Engineer: What surface does this nanobody cover on its target, the Impact N-terminal domain-containing protein from Halobacteroidaceae?

The target is: MQDKYKTIAENYRVQLKIDKCTFVVSAANVQTVKGAEDFIARVAEEFPDVKHNDVYAFKIGLGSNSIEKASDAGEPAGSAGPPLLQAINGAEITNVVIVVTRYFGGKHGIGGLIRAYGKCGREVIKEAGVIEKERHLTIGIGVPYDSMGKVINDLEGHHGKIKDTKYTNDGVEVIAVMKPSYLEEFKERITEITGGQAEFRQLEEEFR

The starting binder is: EVQLVESGGGLVQAGGSLRLSCVASGISIKDKILAWYRQPPGNERDWVATILDDDTSYADSVKGRFTVSRDNAKNTLYLQMNSLEPEDTATYYCWDKTSKIWGQGTLVTVSS

Analyst: It covers strands bearing target R13, Q15, K17, T22 and Y103, along with helix residue E46 and the loop from F47 to D49. Numbering is sequential along each chain, with no antibody scheme. All structures and binding effects here are computed, not measured.

Engineer: Would I33→E with K97→Q leave the binder holding the target any differently?

Analyst: Yes, far more weakly, by prediction. In CDR1, I33 rests against target Q15 and Y103. In CDR3, K97 touches target F47, hydrogen-bonds to R13 and E46, and forms a salt bridge with D49. The variant cannot be placed reliably, and neither replacement can be blamed alone. The start remains the parent sequence, the one each step builds on.

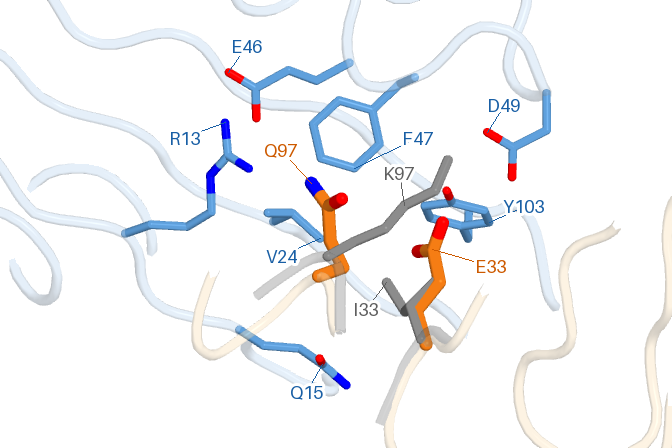
I33→E and K97→Q are overlaid on the earlier pose near target Q15, D49 and Y103, with old side chains gray, new ones orange and target residues blue. Here and below, any dashes link polar atoms that lie close in one sampled model; the discussion ignores those that don't recur across predictions.

Engineer: Tighter or looser binding after T98→W?

Analyst: Much looser, as modelled, so T98 stays. This CDR3 threonine lies against target Q15 and hydrogen-bonds to it. Tryptophan yields no dependable pose, perhaps because its rings are too large for the space.

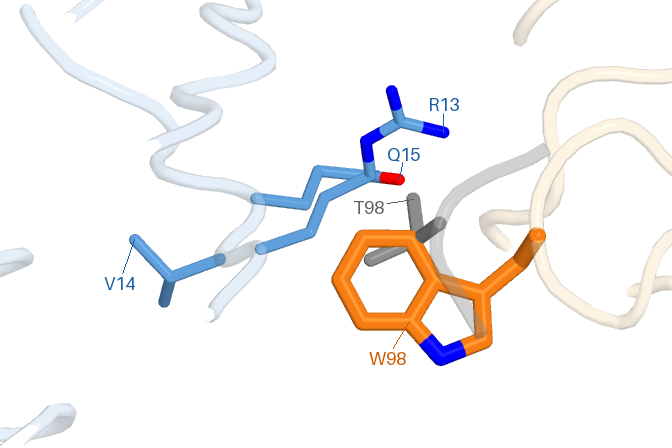
T98→W is shown with target R13, V14 and Q15.

Engineer: Where does D31→G stand relative to the parent sequence?

Analyst: Level in predicted binding, and it is not kept. This CDR1 position bonds to target Q15 through its backbone, which glycine also does.

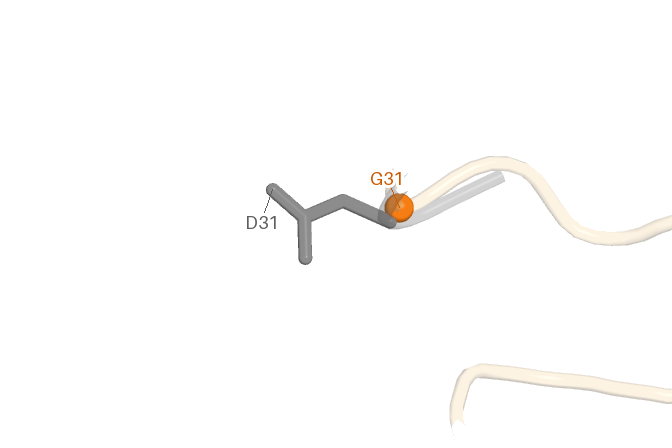
D31→G is shown with no target residue close enough to draw.

Engineer: Does K32→L strengthen the binder's hold?

Analyst: No, computed binding stays roughly where it was. Either residue at this CDR1 position only grazes target Q15, and K32 remains.

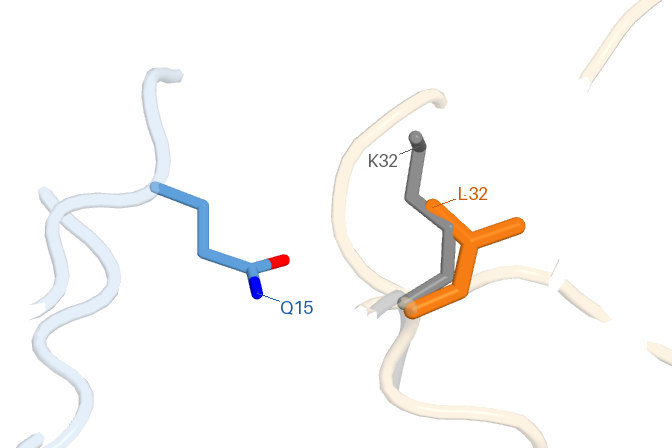
K32→L is shown with target Q15.

Engineer: Would S57→R make any difference to binding?

Analyst: Yes, it is predicted to bind more strongly. In CDR2, serine scarcely reaches target D49, whereas arginine hydrogen-bonds to the D49 backbone and lies against D49 and Y103. Its length probably bridges a gap, and its positive charge may suit the acidic neighbour. R57 joins the parent sequence.

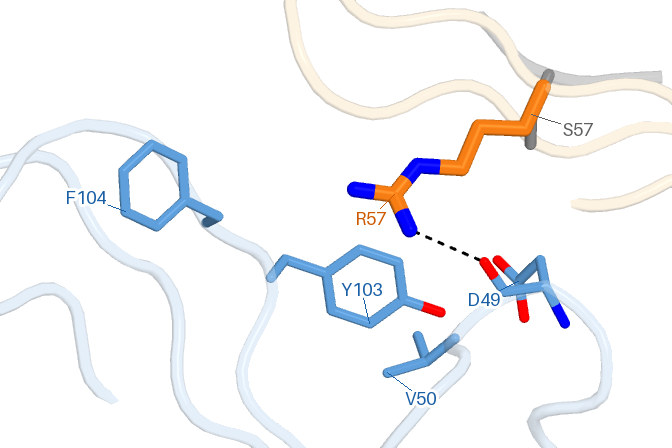
S57→R is shown with target D49, V50, Y103 and F104.

Engineer: Tighter or looser after T50→A together with R57→W?

Analyst: Far looser in the prediction, and both are dropped. The pair removes two CDR2 side chains that hydrogen-bond to target D49, which may explain the loss. Without a trustworthy pose or separate replacements, their shares are unknown.

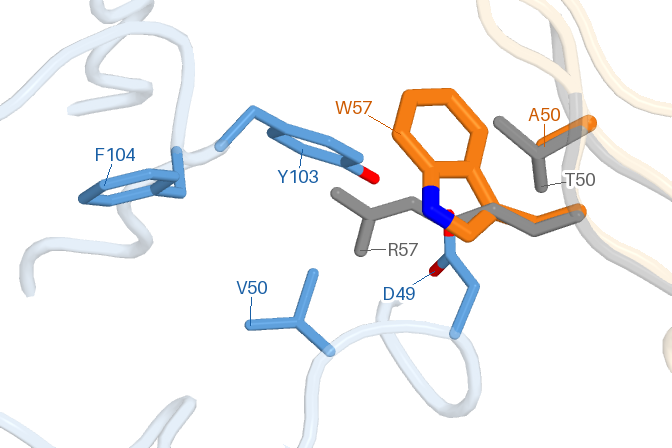
T50→A and R57→W are overlaid on the earlier pose near target D49 and Y103.

Engineer: Where does T98→V stand against the parent sequence?

Analyst: Ahead in modelled binding. Valine gives up the hydrogen bond to target Q15 but still touches it, and adds R13, V14 and V24. It is shaped like threonine with a methyl for the hydroxyl, so this patch of strands seems to prefer a compact nonpolar group. V98 is carried forward.

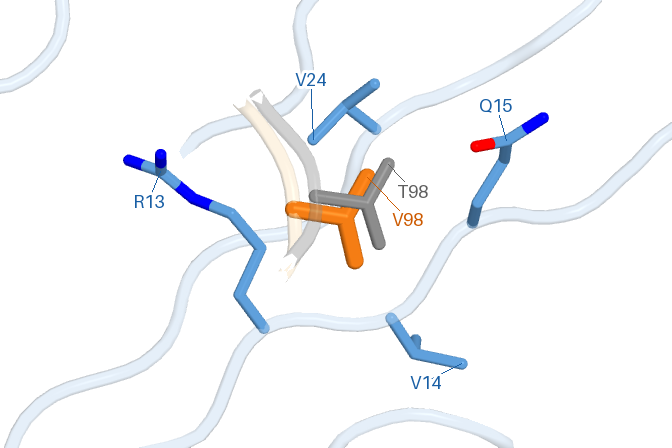
T98→V is shown with target R13, V14, Q15 and V24.

Engineer: Does K32→L strengthen the hold of this new parent sequence?

Analyst: No, expected binding is again about the same. Leucine, like lysine, merely brushes target Q15, so it is not adopted.

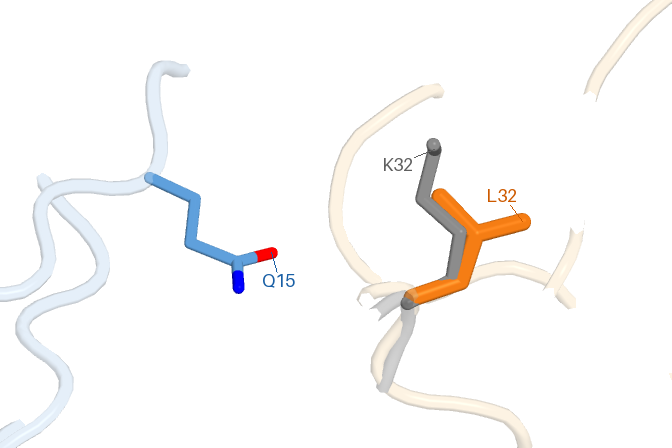
K32→L appears beside target Q15.

Engineer: Would I33→L change how well it binds?

Analyst: Yes, predicted binding weakens, so I33 stays. Leucine keeps target Y103 but loses Q15, while binder K97 gains a hydrogen bond to Y103. Isoleucine branches closer to the backbone, a shape that may fit better here.

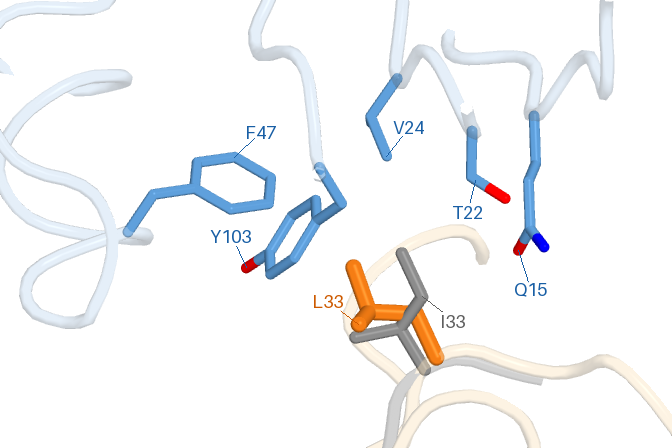
I33→L is shown with target Q15, T22 and Y103.

Engineer: Tighter or looser after D31→N?

Analyst: Neither, really, as computed. The backbone bond to target Q15 persists without the negative charge, and D31 is retained.

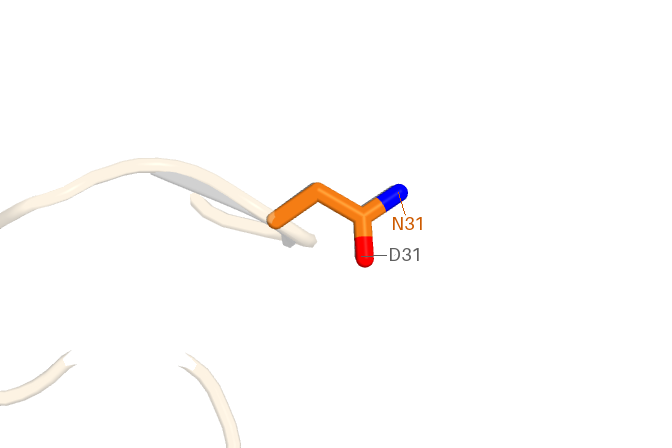
D31→N appears with no target residue near enough to draw.

Engineer: Where does K97→Y stand relative to the parent sequence?

Analyst: Behind in predicted binding, so it is dropped. Tyrosine keeps the backbone bond to target R13 and contact with F47, but loses the E46 bond and D49 salt bridge. Other contacts shift: the binder gains some with target T22 and F104, while its R57, W95 and V98 lose target Y103, E46 and R13 respectively. The bulky ring may be unsettling the wider fit.

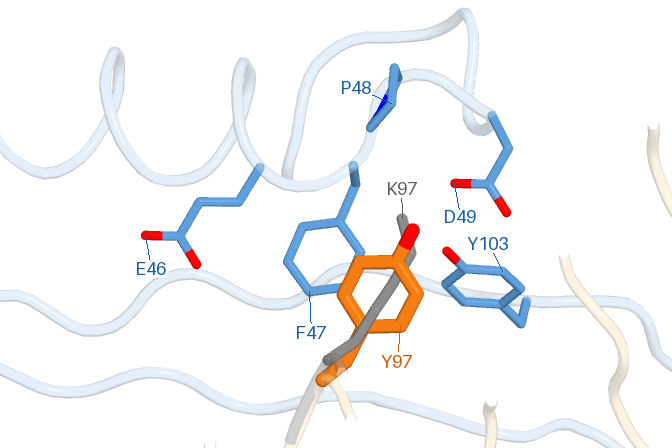
K97→Y is shown with target E46, F47 and D49.

Engineer: Does K97→P with K100→R strengthen the hold?

Analyst: Yes, modelled binding strengthens, and both enter the parent sequence. Proline keeps the backbone bond to target R13 and contact with F47, giving up the links to E46 and D49. In CDR3, R100 behaves like lysine, forming a salt bridge with target E46 while touching the similarly charged R13. Binder I33 gains a backbone bond to target Q15, and W95 loses target E46. Proline may stiffen the loop favorably, but this step cannot credit either replacement alone.

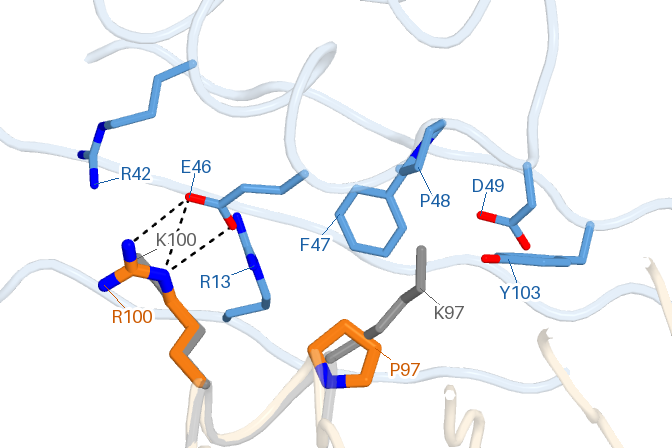
K97→P and K100→R are shown with target R13, E46, F47 and D49.

Engineer: Would L52→K leave binding any different?

Analyst: Yes, it is expected to be weaker, so L52 stays in CDR2. Lysine still meets target T22 and Y103, but binder I33 loses its bond and packing with target Q15, and T50 loses its bond to target D49. A charge in place of nonpolar packing may disturb the neighbours.

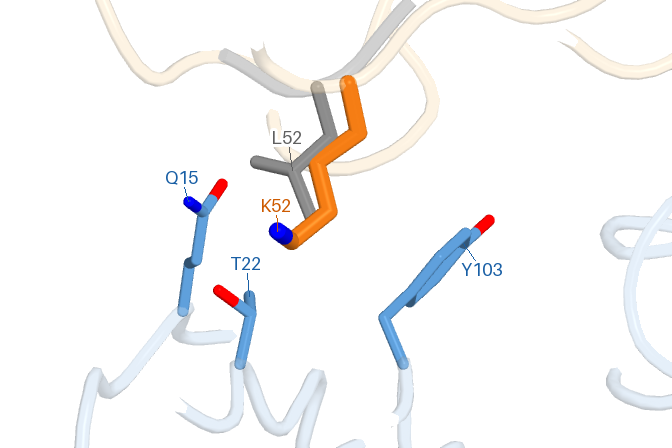
L52→K is shown with target Q15, T22 and Y103.

Engineer: Tighter or looser after T50→I?

Analyst: Looser, by prediction, and T50 remains. Isoleucine touches target D49 and Y103 but lacks the hydroxyl that bonds to D49. Binder V98 also loses target V24, though L52 and D55 gain target F104. The hydrogen bond seems worth more than the added packing.

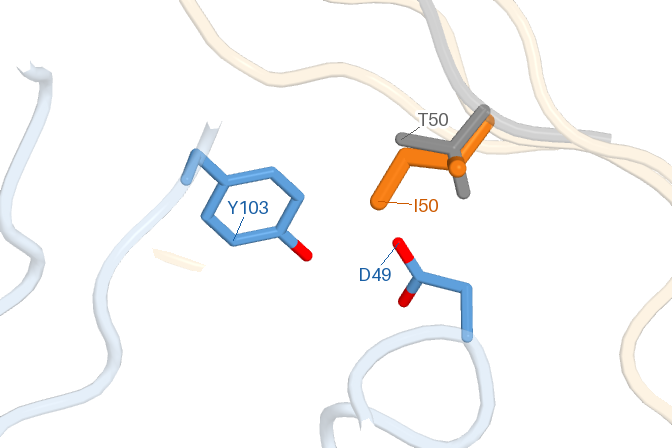
T50→I is shown with target D49 and Y103.

Engineer: Where does I33→V with V98→I stand?

Analyst: Level with the parent sequence in computed binding, so neither is kept. V33 retains target Y103 and the backbone bond to Q15 but no longer packs against Q15. I98 keeps target R13, Q15 and V24 but loses V14. Both preserve nonpolar branching near the backbone, which may explain the tolerance, though opposing effects could also cancel.

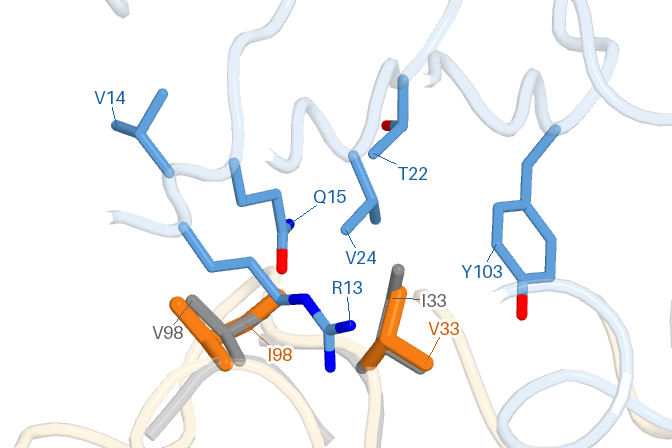
I33→V and V98→I are shown with target R13, Q15, V24 and Y103.

Engineer: Does V98→E strengthen the hold?

Analyst: No, predicted binding gets weaker, and V98 stays. Glutamate touches target V14 and Q15 and bonds to the Q15 backbone, but loses R13 and V24, while binder I33 gains target T22. The new bond probably cannot repay the cost of moving a charge from water onto a partly nonpolar patch.

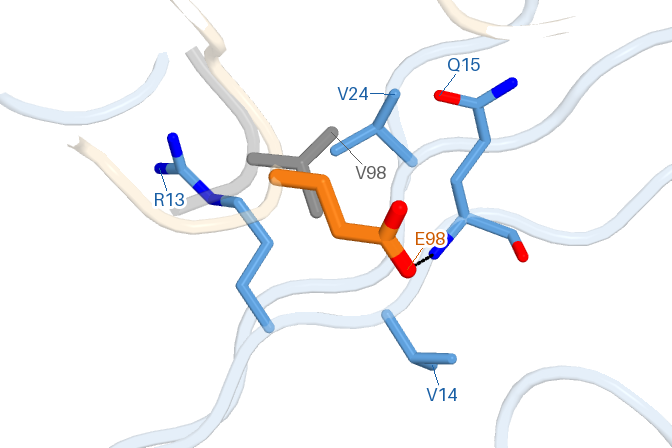
V98→E is shown with target R13, V14, Q15 and V24.

Engineer: Would K32→Q make it bind any differently?

Analyst: No, essentially no differently in the model, and it is not kept. Glutamine, like lysine, hardly meets target Q15. Binder V98 loses target V24 at no evident cost.

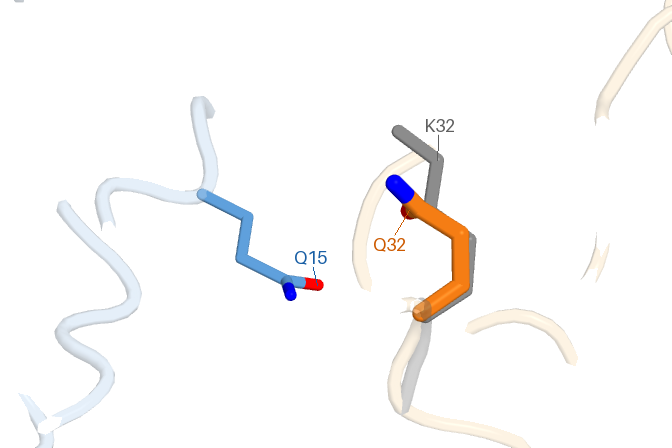
K32→Q is shown with target Q15.

Engineer: Tighter or looser after D31→S?

Analyst: Neither, as predicted, so D31 stays. Serine makes the same backbone bond to target Q15, again suggesting that the side chain matters little.

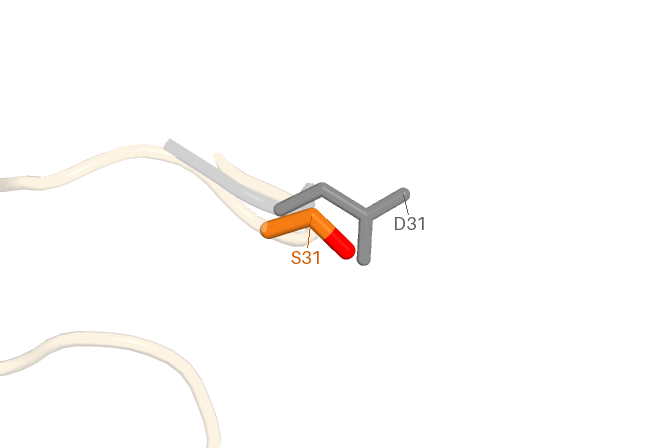
D31→S is shown with no target residue within drawing range.

Engineer: Which design is best overall, and what does this target want?

Analyst: The best carries S57→R, K97→P, T98→V and K100→R. It is predicted to bind far better than the start, with a confidently modelled interface.

Its sequence is: EVQLVESGGGLVQAGGSLRLSCVASGISIKDKILAWYRQPPGNERDWVATILDDDTRYADSVKGRFTVSRDNAKNTLYLQMNSLEPEDTATYYCWDPVSRIWGQGTLVTVSS

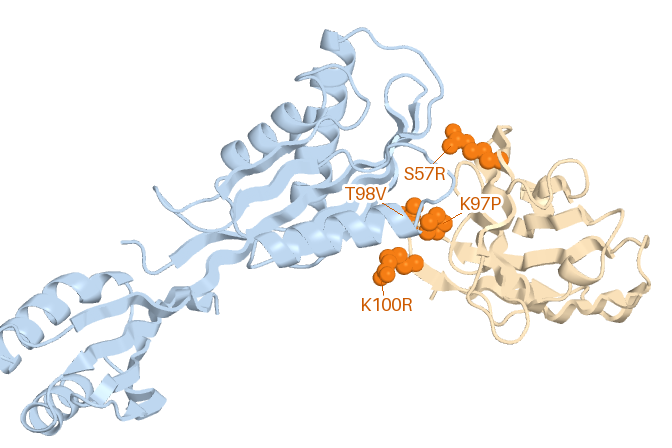
The whole final complex shows the target in pale blue and the binder in pale orange, with side chains changed from the start as orange spheres.

Analyst: The predictions favor modest nonpolar side chains over the target's strands: binder V98 against target R13, V14, Q15 and V24, I33 against Q15 and Y103, and L52 against T22 and Y103. At target D49 they favor hydrogen-bond donors, the binder's short T50 and long R57. P97 and R100 are favored as a pair, beside target F47 and E46. Binder W47 also rests on target P48 and D49, and D53 forms a salt bridge with target K17, though neither is varied.

Binder positions 31 and 32 tolerate the replacements tried without predicted gain. The predictions argue against tyrosine at 97, tryptophan or glutamate at 98, lysine at 52, leucine at 33, and trading the hydrogen bonds to target D49 for nonpolar side chains.